# Designing a minibinder against very short patch repair endonuclease

The surface covered here on very short patch repair endonuclease, a DNA repair enzyme, has two main parts. One is a helix near the N-terminus that displays isoleucines among basic side chains. The other is an aromatic patch, and polar loops and charged residues lie alongside both. The binder is a 63-residue miniprotein with three helices.

Target sequence: MTDRVSKKIRSKIMSRIRSKNTKPEILLRKNLWHSGYRGYRLNYSKAFGKPDICYVGKRISIFVDGCFWHGCPSCYKKPSSNKKYWSEKLKQNKERDMKANMKLKKEGWVVMRFWECQITKEIDKVSQEIKEKIKKQSIKNQL

Starting binder sequence: MRLSDFPPEAQRFMRRNKRRLRRFVEEGRADSPEERDRFIAFLRFVRRMGPDALDVFARFIEQ

The predicted pose of the binder on its target:
């Protein structure tokens, strides 16, 4: 019995995961672009946790979290079976996210997280929060 | 880690979509933009379960 997986298949899976063409991601990127906030990077590998969008000069990292599989409070439906296992997995995922957030903050990043449903239902509010953070970081950099 | 360690809903999702998930991973093709987004979200979920889960998933779609 082998635990090995084709390196080719794993590489392809990781390539698909890094796709930036989901509808919420496109909506957010286009909204920021058209309102003049165009200086973001999508594949910035130097930020821990591989944020979906980075304003590198402002040190702002943005994560877009999937609602169904990552336990969004509004959208998540707990499985009818294995509730204890899933509660523990969600706890572990939250702890991992908190540790990633802390590491990013130690490296000088502002960390923002948005659910896909927030982006699709409240794009103007999400966008305004990001813009306000960019403005705040611009003032801070002048000092 | 085994396939049976995945949540039952994830196991059901994988079984229902095995051929389409394999096609999506290998070729990047999905039947609709909505399916593509669901598959990307699922793959990101598997990654966050850890490297063992990713290996289990990869073996599943290779079969």
């Amino acid at each position: 019995m082998t635990d090995r997986v084709s390196k080719k298949i794993r590489s392809k899976i990781m390539s698909r995961i890094r796709s930036k063409n989901t509808k919420p991601e496109i909506l957010l990127r286009k909204n920021l672009w058209h309102s003049g906030y165009r200086g973001y990077r999508l594949n910035y590998s130097k930020a821990f946790g591989k944020p979906d969008i980075c304003y590198v000069g402002k040190r702002i990292s943005i994560f877009v979290d999937g609602c169904f599989w990552h336990g969004c409070p509004s959208c998540y439906k707990k499985p009818s079976s294995n509730k204890k296992y899933w509660s523990e997995k969600l706890k572990q995922n939250k702890e991992r996210d908190m540790k990633a957030n802390m590491k990013l903050k130690k490296e000088g990043w502002v960390v923002m997280r948005f659910w896909e449903c927030q982006i699709t239902k409240e794009i103007d509010k999400v966008s305004q929060e990001i813009k306000e953070k960019i403005k705040k970081q611009s003032i801070k950099n002048q000092l | 880690m085994r396939l049976s360690d995945f949540p039952p809903e994830a196991q059901r999702f994988m079984r229902r979509n095995k051929r389409r998930l394999r096609r999506f991973v290998e070729e990047g093709r999905a039947d609709s933009p909505e399916e593509r987004d669901r598959f990307i979200a699922f793959l990101r979920f598997v990654r966050r379960m850890g490297p063992d889960a990713l290996d289990v998933f990869a073996r599943f779609i290779e079969q």

Every binding verdict here rests on scoring the interface of a predicted structure, so neither structures nor outcomes are measured. Each variant is compared with the reference, the best design so far, and all changes are made in the binder.

## 1. Phe45 to Leu and Leu54 to Glu

This pair is predicted to be strongly deleterious. In the reference, Phe45 in helix 2 rests against the target's Trp69 and Trp86, and Leu54 in helix 3 meets its Ile13. The variant has no reliable pose. Losing an aromatic ring and placing a charge beside isoleucine could each be costly.

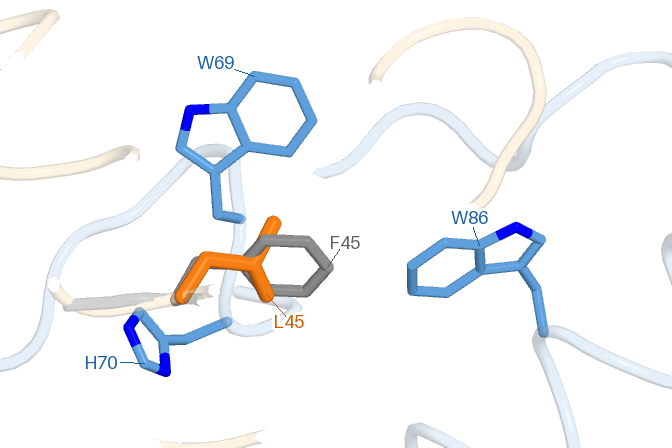
Phe45 to Leu, overlaid on the reference pose near target Trp69, His70 and Trp86, with the old side chain gray, the new one orange and target residues blue. Throughout, dashed lines are the polar contacts of just the one model drawn; only those that persist from model to model count as bonds in the text.

## 2. Glu26 to His and Asp55 to Ala

Together these changes are predicted to be neutral. His26 in helix 1 keeps the contact with target Ile9 and the backbone hydrogen bond to Arg16, and adds a hydrogen bond to Lys12. Ala55 gives up a salt bridge with target Arg10, which is either dispensable or compensated. The reference stays.

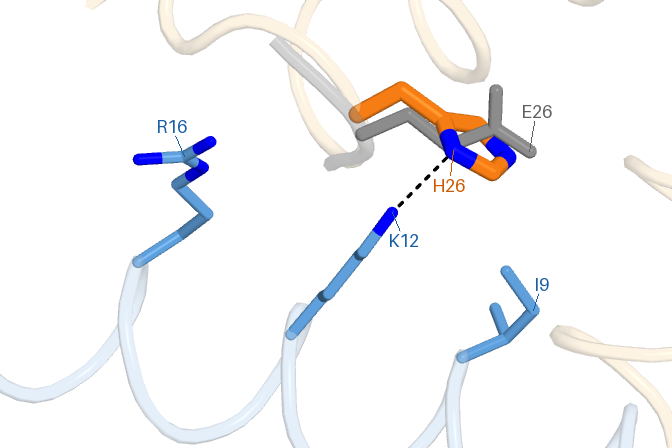
Glu26 to His, with target Ile9, Lys12 and Arg16.

## 3. Asp37 to Asn and Arg59 to Glu

The variant is predicted to impair binding. Asp37 in helix 2 lies against target Thr22 and hydrogen-bonds to the backbone of Lys23, while Arg59 only grazes the target's N-terminus. No dependable pose emerges. Asparagine may accept that hydrogen bond less well, though the charge reversal at 59 could also matter.

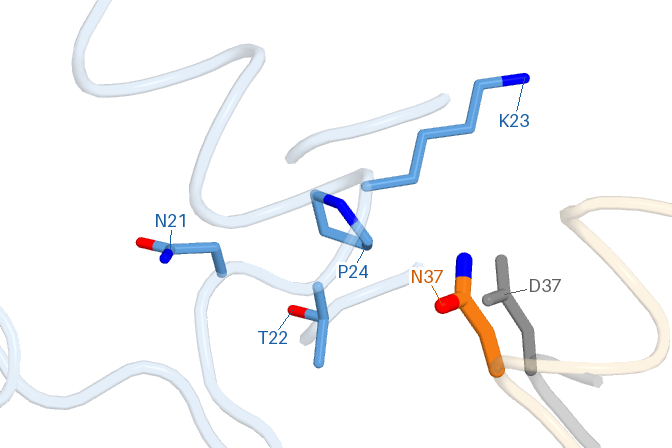
Asp37 to Asn, beside target residues Asn21 to Pro24.

## 4. Phe45 to Lys and Arg48 to Ile

These changes are predicted to diminish binding. Lysine puts a charge where Phe45 meets the two target tryptophans, and isoleucine cannot make Arg48's salt bridges with target Asp65 and Asp97. Both patches plausibly suffer, but the new pose is too uncertain to tell.

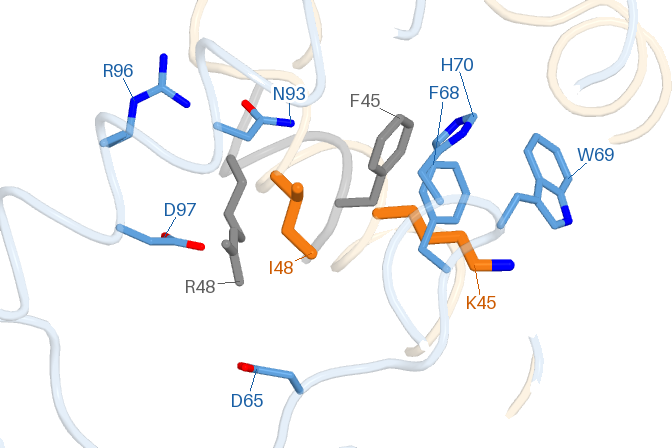
Arg48 to Ile and Phe45 to Lys, with target residues including Asp65, Trp69 and Asp97.

## 5. Phe24 to Pro and Ala58 to Ser

This combination is predicted to impair binding severely. Phe24 leans on target Arg16 and hydrogen-bonds to it through the backbone, and Ala58 touches target Ile9. The variant cannot be placed with confidence. Proline may distort helix 1, while serine brings polarity to a nonpolar contact.

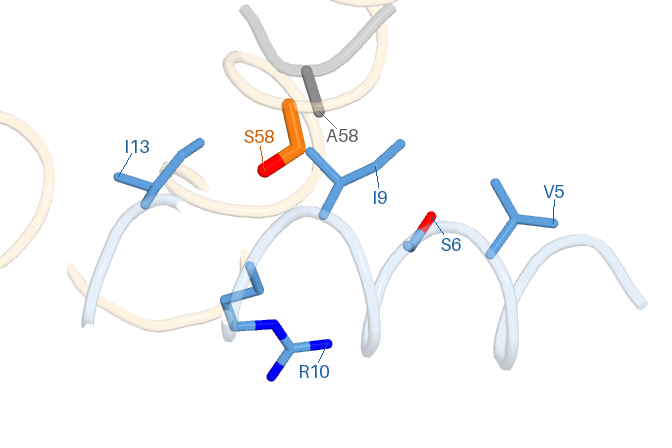
Ala58 to Ser, near target Ile9, Arg10 and Ile13.

## 6. Arg48 to Asn and Leu54 to Ile

The net effect is predicted to be neutral. Asn48 loses both salt bridges and the contact with target His70, retaining the backbone hydrogen bond to Arg96. Ile54 stays against target Ile13 and also reaches Arg10. Arg48's charge pairs thus appear replaceable, at least alongside Ile54. The reference is unchanged.

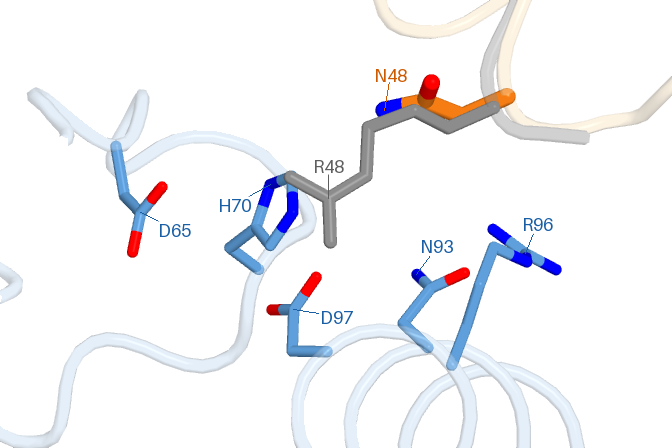
Arg48 to Asn, with target Asp65, His70, Asn93, Arg96 and Asp97.

## 7. Phe45 to Met and Arg47 to Ile

This variant is predicted to be deleterious. Arg47 in helix 2 normally lies along target Met14 and Ile17, and Phe45 meets the tryptophans. Both replacements are hydrophobic, yet no trustworthy pose results. Flexible methionine may be a poor substitute for a flat ring, although Ile47 could contribute.

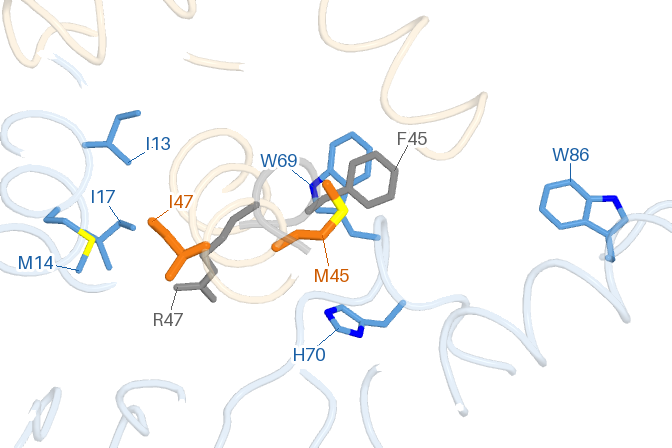
Arg47 to Ile and Phe45 to Met, near target Met14, Ile17, Trp69 and Trp86.

## 8. Val25 to Gln and Arg44 to Ser

The pair is predicted to diminish binding sharply. Val25 nestles against target Lys12 and Ile13. Arg44 hydrogen-bonds to the target backbone at Ile17 and Ser19 and forms a salt bridge with Glu25. The variant's pose is unresolved, but glutamine seems too polar for the first role and serine too short for the second.

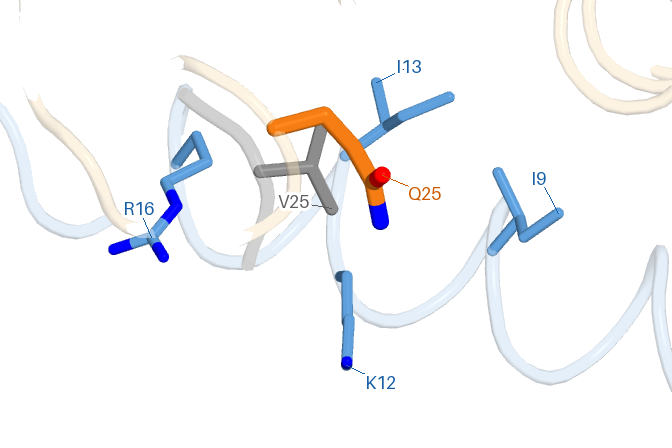
Val25 to Gln, with target Ile9, Lys12, Ile13 and Arg16.

## 9. Phe13 to Leu

This single change is predicted to improve binding. Phe13 in helix 1 touches target Trp69, whereas leucine makes no lasting target contact. Binder Phe42 also leaves Trp69, but binder Met1 now meets target Tyr85 and Trp86, and Asp5 gains a backbone hydrogen bond to Trp86. The smaller side chain may let the binder's N-terminal loop settle onto the aromatic patch. This variant becomes the reference.

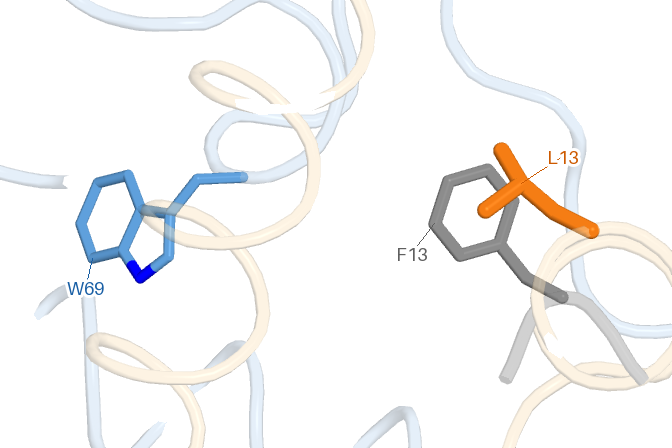
Phe13 to Leu, beside target Trp69.

## 10. Phe6 to Trp

The change is predicted to be neutral. Either ring, in the binder's N-terminal loop, only brushes target Trp86, so the added bulk seems to find little use. Elsewhere, binder Glu26 loses touch with target Ile9. Phe6 is retained.

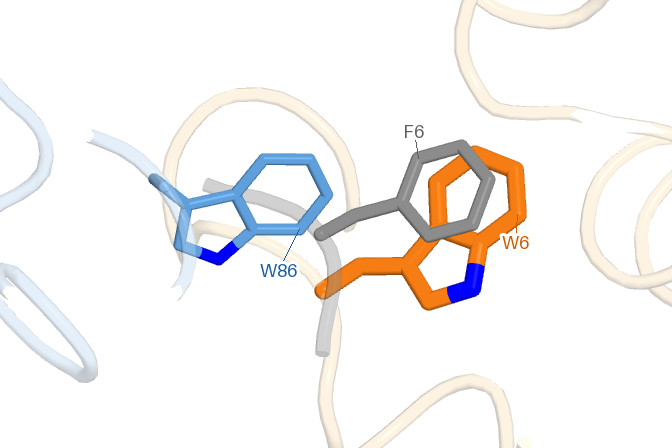
Phe6 to Trp, beside target Trp86.

## 11. Pro8 to Ile

Binding is predicted to be essentially unchanged. Pro8, early in helix 1, skims target Pro79, Ser80 and Ser81, and isoleucine skims only the serines. This polar edge probably offers a hydrophobic side chain little to grip. The reference stands.

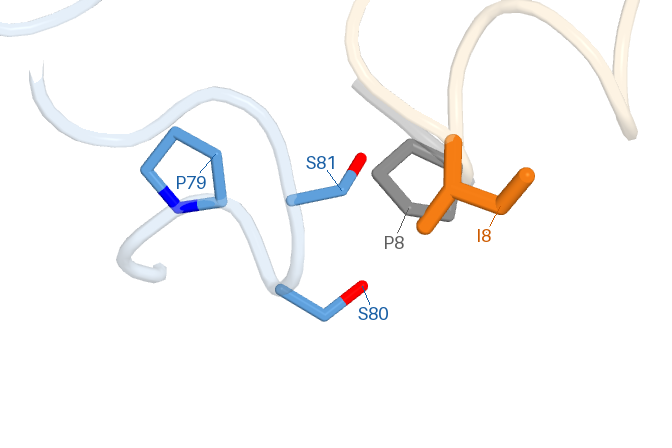
Pro8 to Ile, near target Pro79, Ser80 and Ser81.

## 12. Arg44 to Lys and Phe45 to Met

These substitutions are predicted to be highly deleterious. Lysine preserves the charge of Arg44 but lacks the guanidinium group that can donate several hydrogen bonds. Methionine removes the ring that now sits against target Phe68 and Trp69. No reliable pose is found, suggesting that charge and hydrophobicity alone are insufficient here.

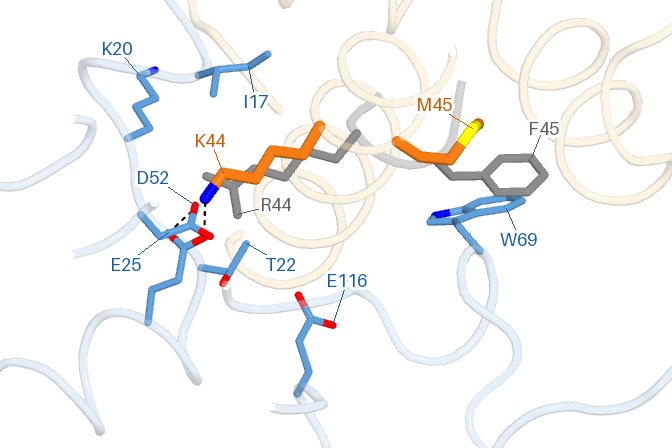
Arg44 to Lys and Phe45 to Met, with target residues including Ile17, Glu25 and Trp69.

## 13. Glu9 to Asp and Ala58 to Trp

A large loss of binding is predicted. In the reference, Glu9 in helix 1 touches target Lys77 and Ala58 sits against target Ile9. The variant has no well-defined pose. Tryptophan may crowd the target's helix, though shortening Glu9 could also play a part.

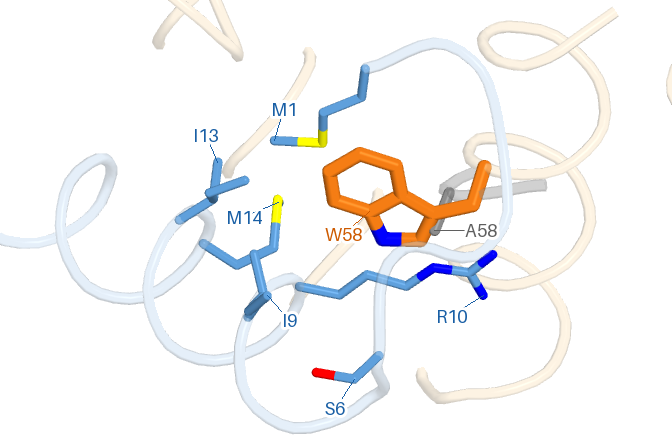
Ala58 to Trp, near target Ile9, Arg10, Ile13 and Met14.

## 14. Met49 to Phe and Asp55 to Gln

The variant is predicted to impair binding greatly. Phe49 in helix 2 keeps methionine's contact with target Trp86 and adds contact and a backbone hydrogen bond with Lys89. Gln55 trades the salt bridge to target Arg10 for a hydrogen bond. Binder Phe45 loses target Phe68, and binder Glu26 loses Ile9. The new ring may unsettle the aromatic patch, but the contacts do not fully explain so large a drop.

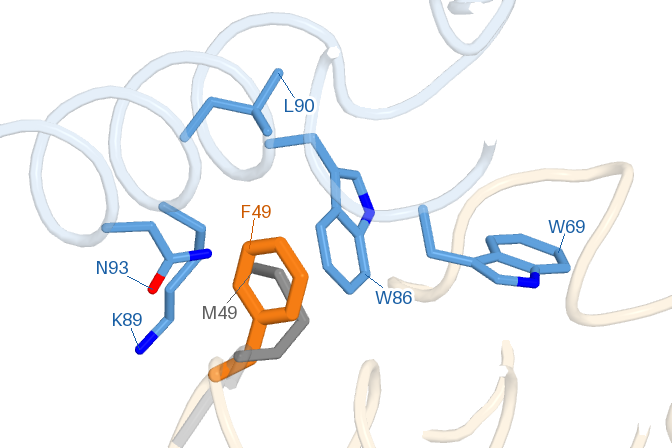
Met49 to Phe, with target residues including Trp69, Trp86 and Lys89.

## 15. Phe42 to Ile and Arg47 to Gly

This pair is predicted to be beneficial. Phe42 in helix 2 has no persistent target contact, and isoleucine just reaches target Phe68. Gly47 gives up most of arginine's contact with target Met14 and Ile17. Binder Leu43 also loses Ile17, while Phe6 settles against target Trp86. Removing bulk may let the binder seat differently, though neither change can be credited alone. Both enter the reference.

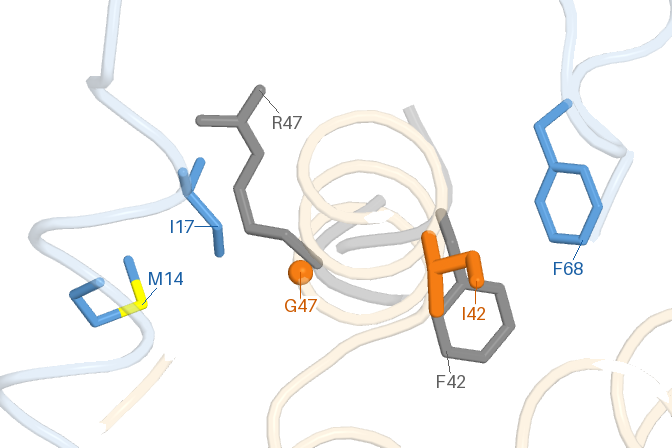
Arg47 to Gly and Phe42 to Ile, with target Met14, Ile17 and Phe68.

## 16. Phe6 to Trp and Glu27 to Asp

Together these are predicted to boost binding. Trp6 lies against target Trp86, as Phe6 now does, and residue 27 in helix 1 only grazes target Arg16 in either form. The contacts leave the gain unexplained. Trp6 is neutral in variant 10, so its value may depend on the closer approach to Trp86, or Asp27 may be responsible. Both are carried forward.

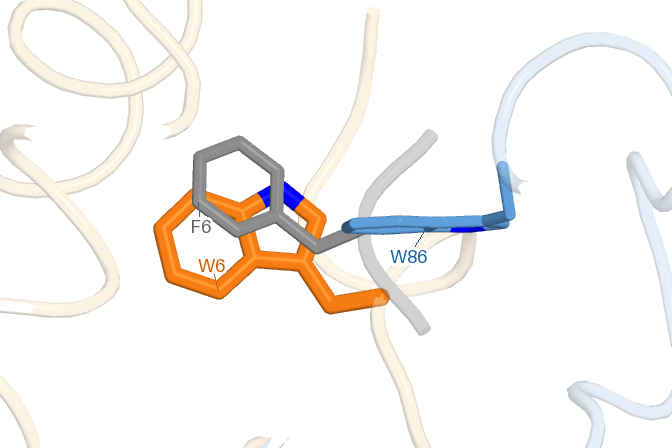
Phe6 to Trp, next to target Trp86.

## 17. Asp37 to Tyr and Ala58 to Leu

The combination is predicted to be strongly deleterious. Tyr37 reaches target Pro24 and hydrogen-bonds to Glu116, but loses the bond to the Lys23 backbone. Leu58 meets target Arg10 and Ile13, where alanine meets Val5. Despite new contacts elsewhere, binder Val25 loses target Lys12 and Ile61 loses Ile9. The larger side chains may push the binder out of its preferred fit.

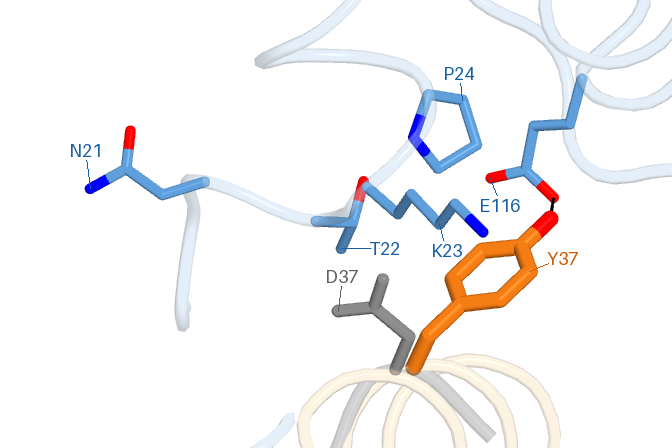
Asp37 to Tyr, with target Thr22, Lys23, Pro24 and Glu116.

## 18. Glu26 to Trp and Ile61 to Val

These changes are predicted to be neutral overall. Trp26 spreads across target Lys8, Ile9 and Lys12 and keeps the backbone hydrogen bond to Arg16, but forfeits a salt bridge and a backbone hydrogen bond with Lys12. Val61 in helix 3 still touches target Ile9. Added packing may offset the lost polar bonds. Neither change is kept.

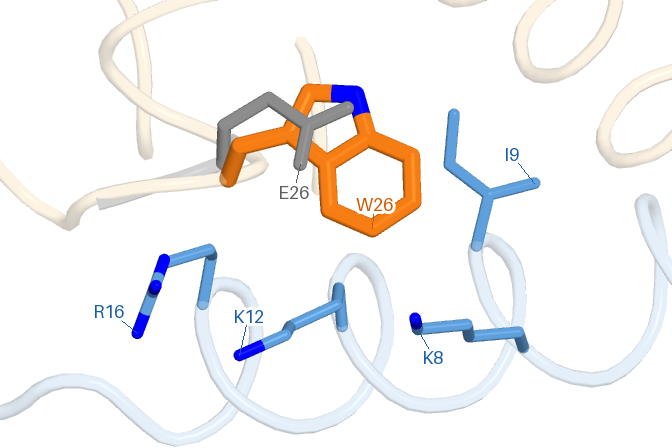
Glu26 to Trp, with target Lys8, Ile9, Lys12 and Arg16.

## 19. Arg59 to Gln and Glu62 to Tyr

This pair in helix 3 is predicted to improve binding. Gln59 exchanges arginine's contact with target Val5 for a hydrogen bond to the Asp3 backbone. Tyr62 keeps the contact with target Ile9, which a ring probably suits better than a carboxylate, while binder Ile61 loses it. Binder Arg44 leaves target Ile17 and gains a salt bridge with Glu116, and binder Leu43 regains Ile17. Both changes are adopted, with their separate contributions unknown.

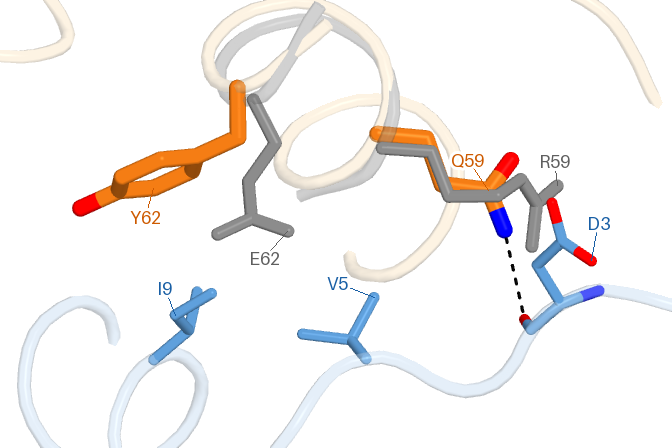
Glu62 to Tyr and Arg59 to Gln, with target Asp3, Val5 and Ile9.

## The resulting design

Variant 19 is the best design overall, with a confidently modelled interface and far better predicted binding than the start. It carries Trp6, Leu13, Asp27, Ile42, Gly47, Gln59 and Tyr62.

Final binder sequence: MRLSDWPPEAQRLMRRNKRRLRRFVEDGRADSPEERDRFIAILRFVGRMGPDALDVFAQFIYQ

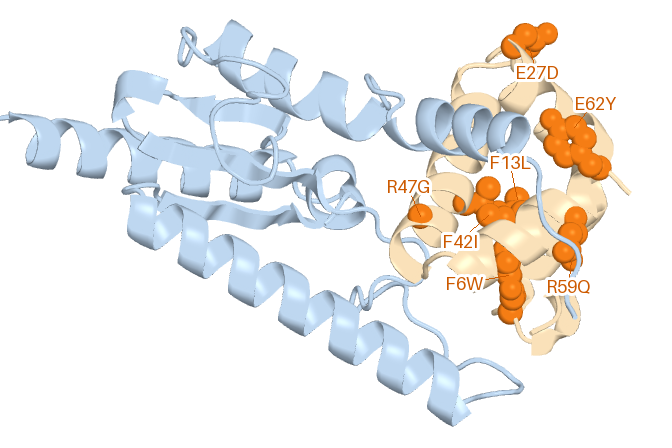
The final complex, with the target pale blue, the binder pale orange and side chains that differ from the start as orange spheres.

## What this target wants from a binder

At the target's Phe68, Trp69 and Trp86, the predictions favor an aromatic ring at binder position 45, supported by Met49 and the N-terminal loop's Met1, Trp6 and Pro7. Every variant replacing Phe45 fares worse, although each carries a second change. Smaller side chains are favored at 13, and at 42 and 47 together.

Along the target's N-terminal helix, the favored designs present nonpolar surfaces through Phe24, Val25, Leu43, Phe57, Tyr62 and Leu or Ile at 54, with small Ala58 among them. Between the patches, they keep Asp37 bonded to the target backbone and Arg44 paired with target Glu25 and Glu116. Positions 8, 26, 48 and 55 appear more tolerant in some combinations.

The predictions, mostly from paired changes, argue against charge at 45 or 54, proline at 24, bulk or polarity at 58, and replacing Asp37 or Arg44. They favor a close overall fit above the extra contacts that larger side chains can make.